Substitutions in a minibinder against a PadR family protein

The target is a transcription regulator PadR N-terminal domain-containing protein from Pseudomonadota.

Target sequence: MSRAARKGGMHLAAFSLLLLAERGRHGLALHEGVNALLHESLQIDAGNLYRVLRDMEERGVVTSEWDTQGAGPARRVYAITPAGRKELAAWREDILARRQAFEVFLARYEDLEEPSS

Starting binder sequence: PDYSGLSKKEKSELKSKLYYEYFEKSEESVDKAHKELSPKQFKEFLKAQDKADNRFIDELEKID

Folding the sequences together gives this model.
């Protein structure tokens, strides 16, 4: 299944906001963190994540600033906003509904197929 | 135009590679500017860097 076939509400924003609710993160660390939560067939490229972060920042759901205080190179760090926490709560409700629908689908599918022996 | 012969998977891999390379350089540029510029100059540099980063993302969207 190609990345282009996935719907725009594919929950990349939801997973990003979940991790940012735990603590601020720079973009590449967030990318690694999101992929660690996902099945290997569902991995997200860094470009897709950065596009989602830009969209969320434009909507006031996250903010970012350059962190120049650390020992390493400067990094752009993202943080969730109060509006972002509200959106994260809405994502929770969407995910619950989708999980229930997926459970129904799989149960009905297993009733169709006879596994070997 | 340069990307017309690539599969969707190849385009996704290319976009990821270009993002990593660009933002690694962007971080290096900000770090250098922080060391070399006055605070006022650095603030203006960051505004320009934000614009450049957004422009890069817009160009990458054309690969789809």
């Amino acid at each position: 299944m190609s990345r282009a076939a996935r719907k725009g509400g594919m929950h990349l924003a939801a997973f990003s906001l979940l991790l940012l609710a735990e603590r601020g993160r720079h973009g590449l660390a967030l990318h690694e963190g999101v992929n660690a939560l996902l099945h290997e067939s569902l991995q997200i490229d860094a470009g897709n994540l950065y596009r989602v972060l830009r969209d969320m920042e434009e909507r006031g759901v996250v903010t970012s600033e350059w962190d120049t205080q650390g020992a390493g190179p400067a990094r752009r760090v993202y943080a969730i906003t109060p509006a972002g926490r509200k959106e994260l709560a809405a994502w929770r409700e969407d995910i619950l509904a989708r999980r229930q629908a997926f459970e129904v689908f799989l149960a009905r599918y297993e009733d169709l197929e006879e596994p070997s022996s | 135009p340069d990307y017309s012969g690539l599969s969707k998977k190849e385009k996704s891999e290319l976009k990821s590679k270009l993002y990593y390379e660009y933002f690694e350089k962007s971080e290096e540029s900000v770090d250098k500017a922080h060391k070399e510029l006055s605070p006022k100059q650095f603030k203006e540099f960051l505004k320009a860097q934000d614009k450049a980063d957004n422009r890069f993302i817009d160009e990458l969207e054309k690969i789809d």

Every structure and binding outcome described here comes from computation rather than from experiment.

Trial 1 makes the substitution K8→A in the binder's first helix. The starting design, which is the first parent, cannot be placed reliably on the target, so the lysine's contacts are unknown. The variant is predicted to keep the parent's binding strength. Its placement is also uncertain, leaving no contacts to interpret, and K8 stays.

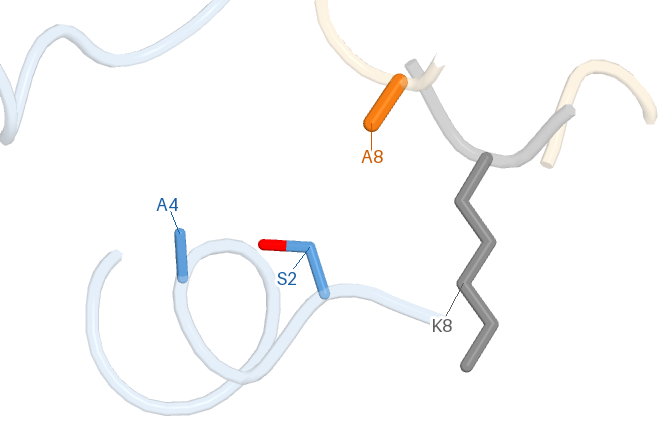
K8→A with target S2 and A4, showing the old side chain in gray, the new one in orange and target residues in blue. In every panel, a dashed line is a polar contact in that particular model; the text counts only contacts that most of the models share.

Trial 2 tries Y19→V, further along the same helix, where the tyrosine likewise has no assignable partners. Against the parent, the computed result is far better. The binder now takes up a defined position, with V19 resting against target A46 and Y50. A bulky, rigid ring may have kept the helix from settling on this surface. This variant becomes the parent.

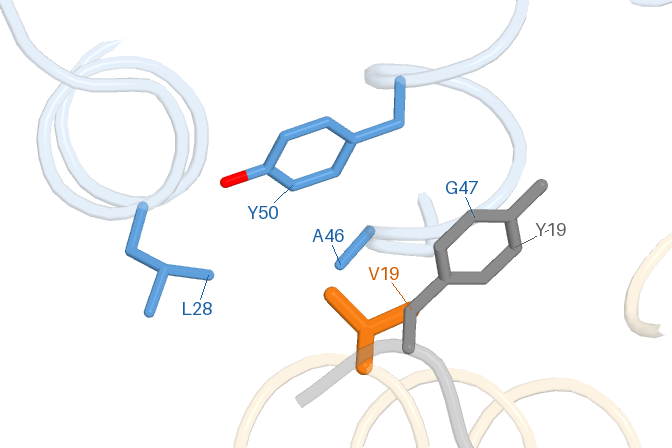
Y19→V with target L28, A46, G47 and Y50.

Trial 3, V30→F, replaces a first-helix valine that touches target W66 and A74. Predicted affinity is far lower than the parent's. Phenylalanine reaches the same residues, but binder V19, F42 and L46 lose touch with target Y50, T68 and W66, respectively. The ring probably forces the binder to shift, and new contacts from binder F23 and D50 do not compensate. V30 stays.

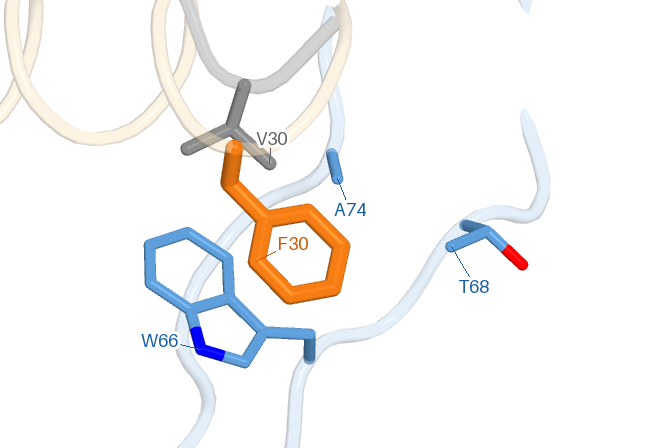
V30→F with target W66, T68 and A74.

Trial 4, E27→D, shortens a first-helix glutamate that lies against target A74 and R75 and forms a salt bridge with the latter. The prediction shows little departure from the parent. Aspartate gives up A74 but holds the bridge, which may explain why the shorter acid suffices. The parent is unchanged.

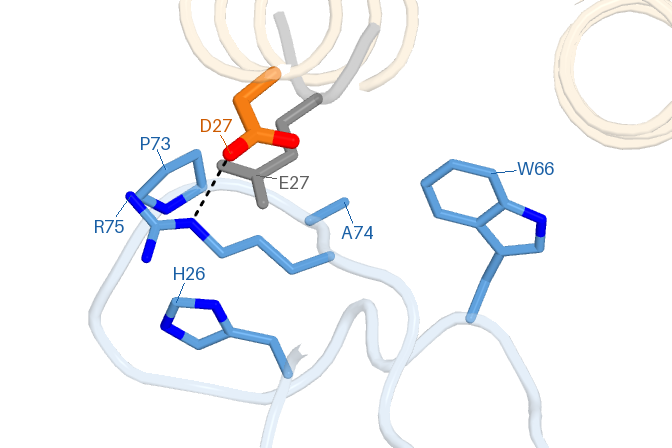
E27→D with target W66, A74 and R75 among the residues drawn.

Trial 5 moves to the second helix with N54→D. Binder N54 makes a backbone hydrogen bond to target R54. The variant is expected to bind on par with the parent. That bond persists, as a backbone interaction often can when the side chain changes, and the added charge finds no salt bridge. N54 is retained.

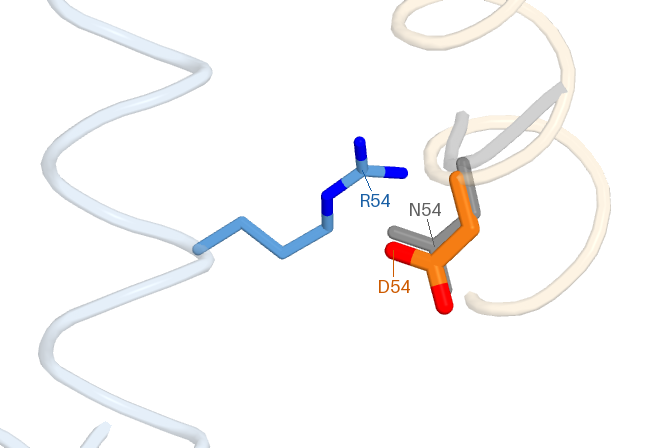
Binder N54→D with target R54.

Trial 6, H34→S, removes a first-helix ring that leans on target loop residue T68. The modelled interaction is about as strong as the parent's. Serine has no lasting contact with the target, so the histidine's contribution appears modest. The substitution is not carried forward.

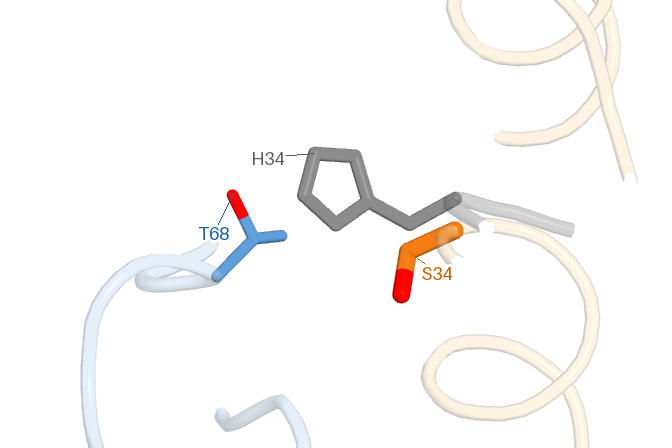
H34→S with target T68.

Trial 7, V30→Y, returns to the valine beside target W66 and A74. The computed comparison with the parent comes out far worse. Tyrosine keeps both neighbors, but binder H34 and F42 part from target T68, and binder L46 from target W66, despite some contacts gained elsewhere. Both aromatic replacements disturb the same patch, suggesting that it has room only for a compact side chain at position 30. Valine remains.

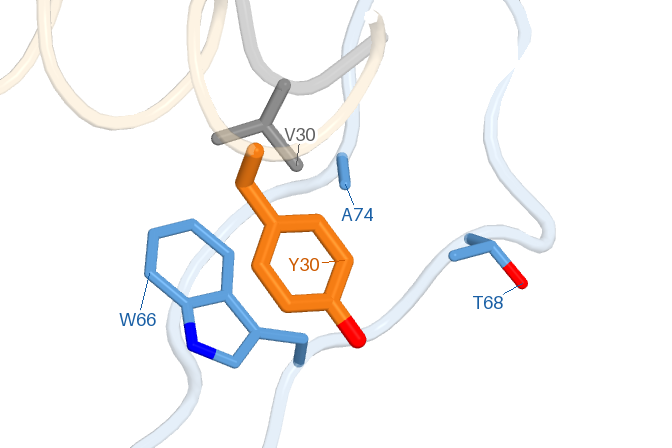
V30→Y with target W66, T68 and A74.

Trial 8, E61→D, alters a second-helix glutamate that rests on target R51 and pairs with its charge. Affinity is predicted to be about the same as the parent's. Aspartate loses the packing but preserves the salt bridge, so the extra methylene seems to matter little. The parent keeps E61.

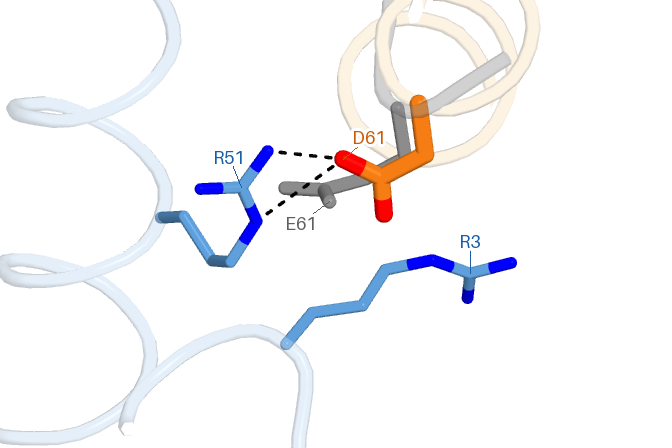
E61→D with target R3 and R51.

Trial 9, F23→V, replaces a first-helix ring that contacts target Y50. The prediction is a large improvement over the parent. Valine touches both L28 and Y50 of the target. Binder S12 gains a hydrogen bond to target D45 and binder E27 reaches target W66, although E27 loses its bridge to target R75 and binder D50 its hydrogen bond to W66. The smaller hydrophobic group plausibly lets the helix seat more snugly. This design, carrying Y19→V/F23→V, becomes the parent.

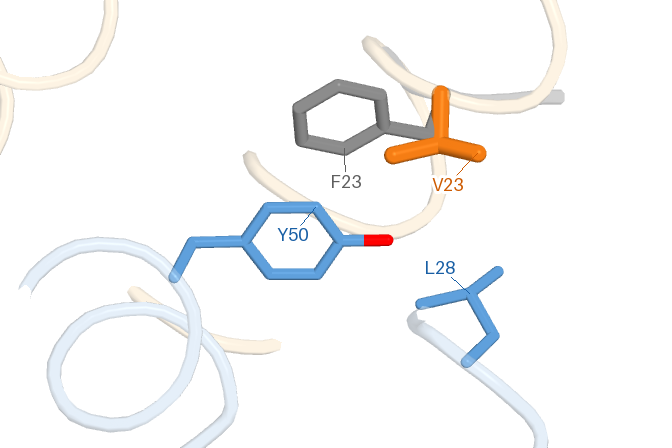
F23→V with target L28 and Y50.

Trial 10, L46→F, changes a second-helix leucine that sits against target W66. The variant is expected to bind far more loosely than the parent. Phenylalanine still meets W66, but binder Q49 no longer does, and binder F42 loses target T68. As at position 30, a ring seems to hold its own contact while pushing its neighbors away. L46 stays.

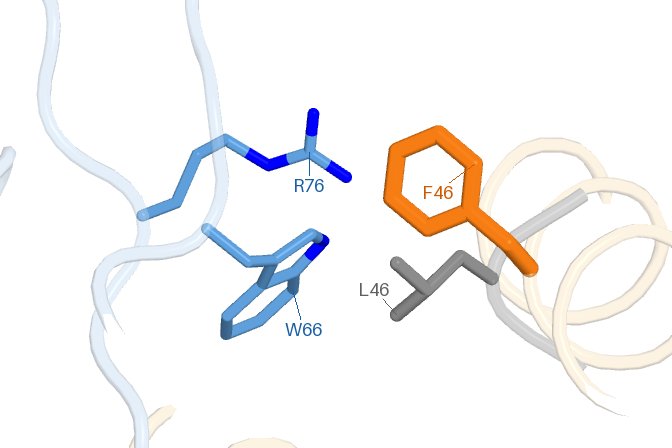
L46→F with target W66 and R76.

Trial 11 is K15→L. This first-helix lysine lies along target D45, forms a salt bridge with it and hydrogen bonds to target N48. The predicted interaction holds roughly the parent's strength. Leucine keeps only the packing against D45, and binder S12 lets go of that residue. These polar links may add little net benefit, since forming them means giving up contact with water. K15 is retained.

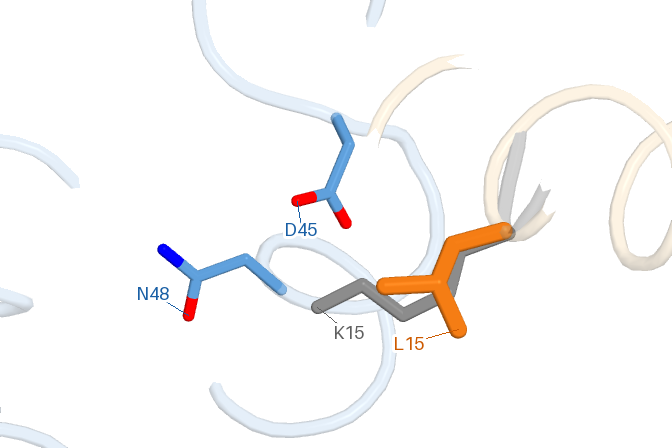
K15→L with target D45 and N48.

Trial 12, E24→K, reverses the charge of a first-helix residue with no consistent target partner. Variant and parent are computed to be about equivalent. The lysine lies near the similarly charged target R75, and binder Y20 loses its contacts with target H31 and A46. Both changes look unfavorable, so the contacts do not explain this result. The parent stands.

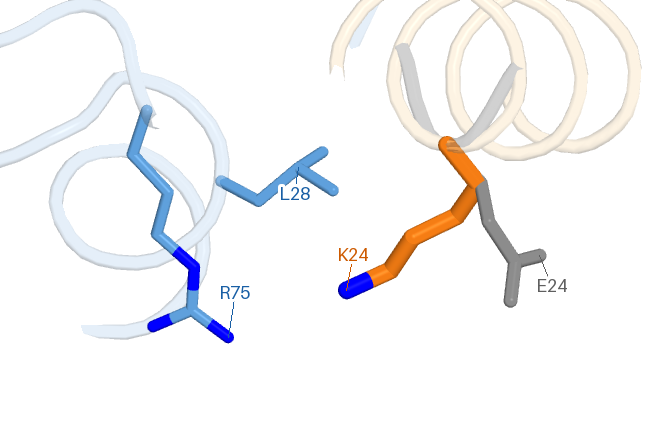
E24→K with target L28 and R75.

Trial 13, S16→H, replaces a first-helix serine that hydrogen bonds to the backbone of target A46. Modelled affinity is lower than the parent's. Histidine only grazes target H31 and A46, the hydrogen bond is gone, and binder Y20 no longer rests against H31. A small hydroxyl group can probably approach the backbone in a way the ring cannot. S16 stays.

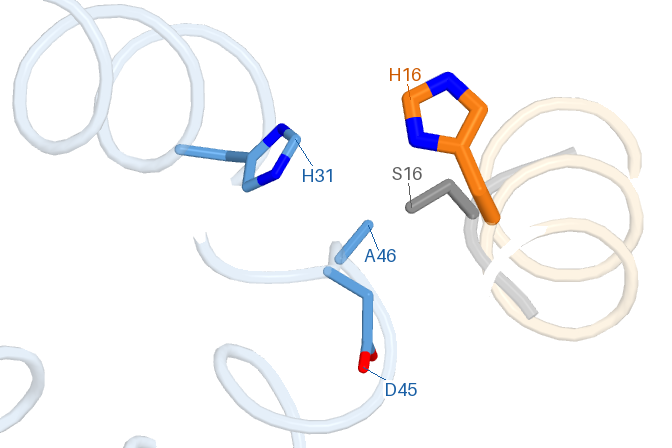
S16→H with target H31, D45 and A46.

Trial 14, V19→M, lengthens the binder side chain that meets target A46 and Y50. No real change from the parent is predicted. Methionine keeps both and adds target G47, while binder S12 and Q49 lose target D45 and W66, respectively. A longer, flexible chain is thus tolerated, which suggests that tyrosine's difficulty here lies in its rigid ring or its hydroxyl. The parent keeps valine.

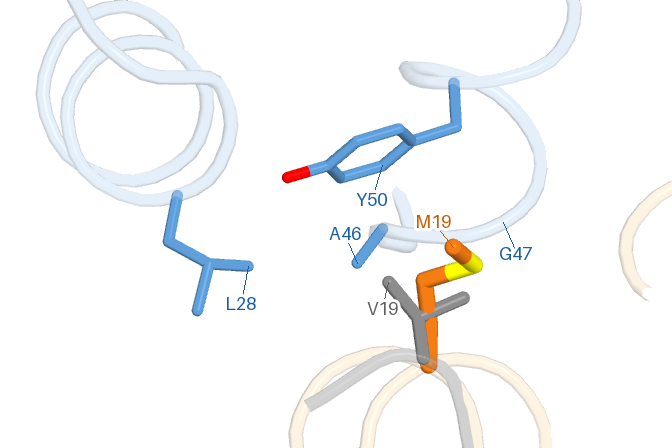
V19→M with target L28, A46, G47 and Y50.

Trial 15, Q49→T, swaps a second-helix glutamine that touches target W66. The variant is expected to bind about as tightly as the parent. Threonine maintains that contact and hydrogen bonds to target W66 and R76, while binder D31 engages target P73 and A74. The added contacts bring no evident benefit, a reminder that a busier interface need not be a better one. Q49 remains.

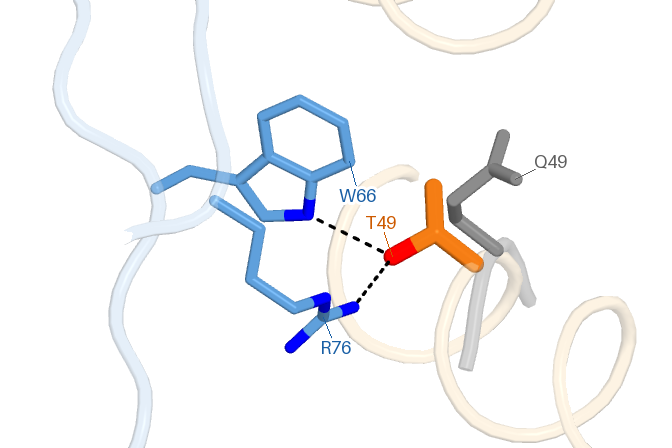
Q49→T with target W66 and R76.

Trial 16 is Y20→D. This first-helix tyrosine nestles against target L28, H31 and A46 and hydrogen bonds to H31. The modelled interaction loses strength against the parent. Aspartate merely brushes L28, and binder S12 and K15 lose some of their links to target D45 and N48. A short, charged group is probably a poor cover for this largely nonpolar patch. Y20 stays.

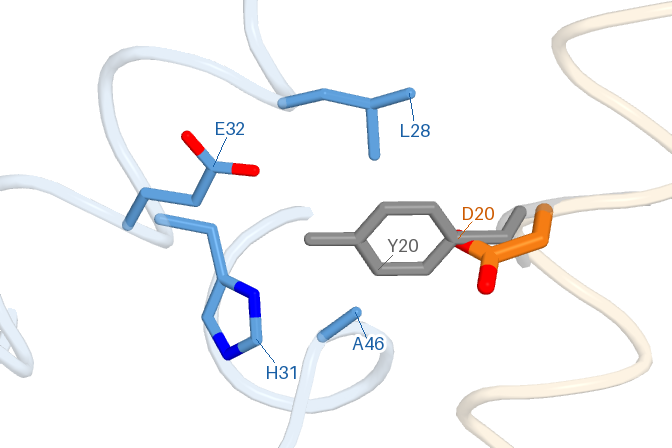
Y20→D with target L28, H31, E32 and A46.

Trial 17, I57→W, enlarges a second-helix residue lying among target Y50, R51 and R54. The computed result is comparable to the parent's. Tryptophan keeps Y50 and R54 but not R51. Binder N54 loses its backbone hydrogen bond, while binder D31 gains a bond to the backbone of target A74. The site appears to accept bulk without rewarding it, and I57 is retained.

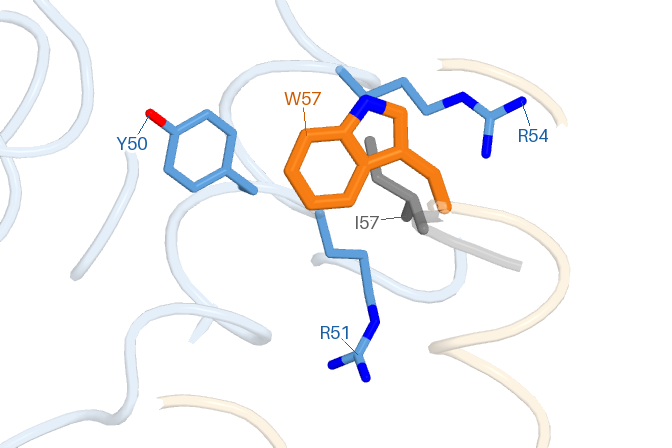
I57→W with target Y50, R51 and R54.

Trial 18, K15→R, revisits the binder lysine that contacts target D45 and N48. Predicted affinity is much the same as the parent's. Arginine preserves the packing and salt bridge with D45 but drops the hydrogen bond to N48. Together with the leucine variant, this points to a permissive position. The parent is unchanged.

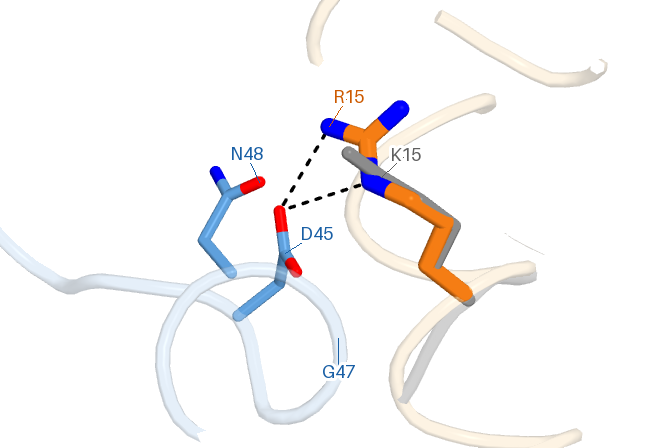
K15→R with target D45, G47 and N48.

Trial 19 repeats E61→D in the current parent, where the glutamate touches target R51 without a salt bridge. The prediction again shows little departure from the parent. Aspartate trades that packing for a bridge to R51, apparently an even exchange, and E61 stays.

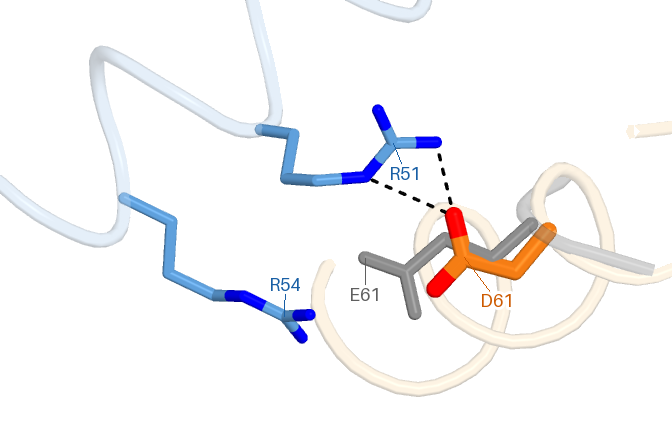
E61→D with target R51 and R54.

The best design of the series carries Y19→V/F23→V. It has a confidently modelled interface and is predicted to bind far better than the start.

Final binder sequence: PDYSGLSKKEKSELKSKLVYEYVEKSEESVDKAHKELSPKQFKEFLKAQDKADNRFIDELEKID

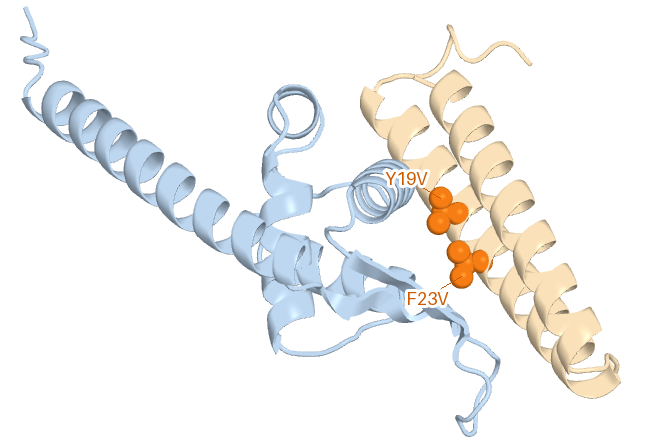
The whole final complex, with the target in pale blue, the binder in pale orange and side chains that differ from the start as orange spheres.

Against this target, the predictions favor a first helix with nonaromatic hydrophobic side chains facing target L28, A46 and Y50: valine or methionine at binder position 19, and valine at 23. Beside these, they favor a small hydrogen-bonding serine at 16 for the backbone of target A46, and tyrosine at 20 to cover target L28, H31 and A46. Around target W66, they favor the aliphatic binder residues V30 and L46, which leave binder F42 able to reach target T68.

The second helix also sets I57 against target Y50, R51 and R54, and offers acids to the target's arginines: binder D50 and D53 pair with R76, and binder D58 with R54, though no trial tests those pairs. Binder positions 15, 24, 27, 34, 49, 54, 57 and 61 tolerate the substitutions tried without a predicted gain.

The predictions argue against histidine at binder position 16 and aspartate at 20, and most strongly against aromatic rings at 19, 23, 30 and 46, where a side chain seems to serve best by fitting the surface without displacing its neighbors.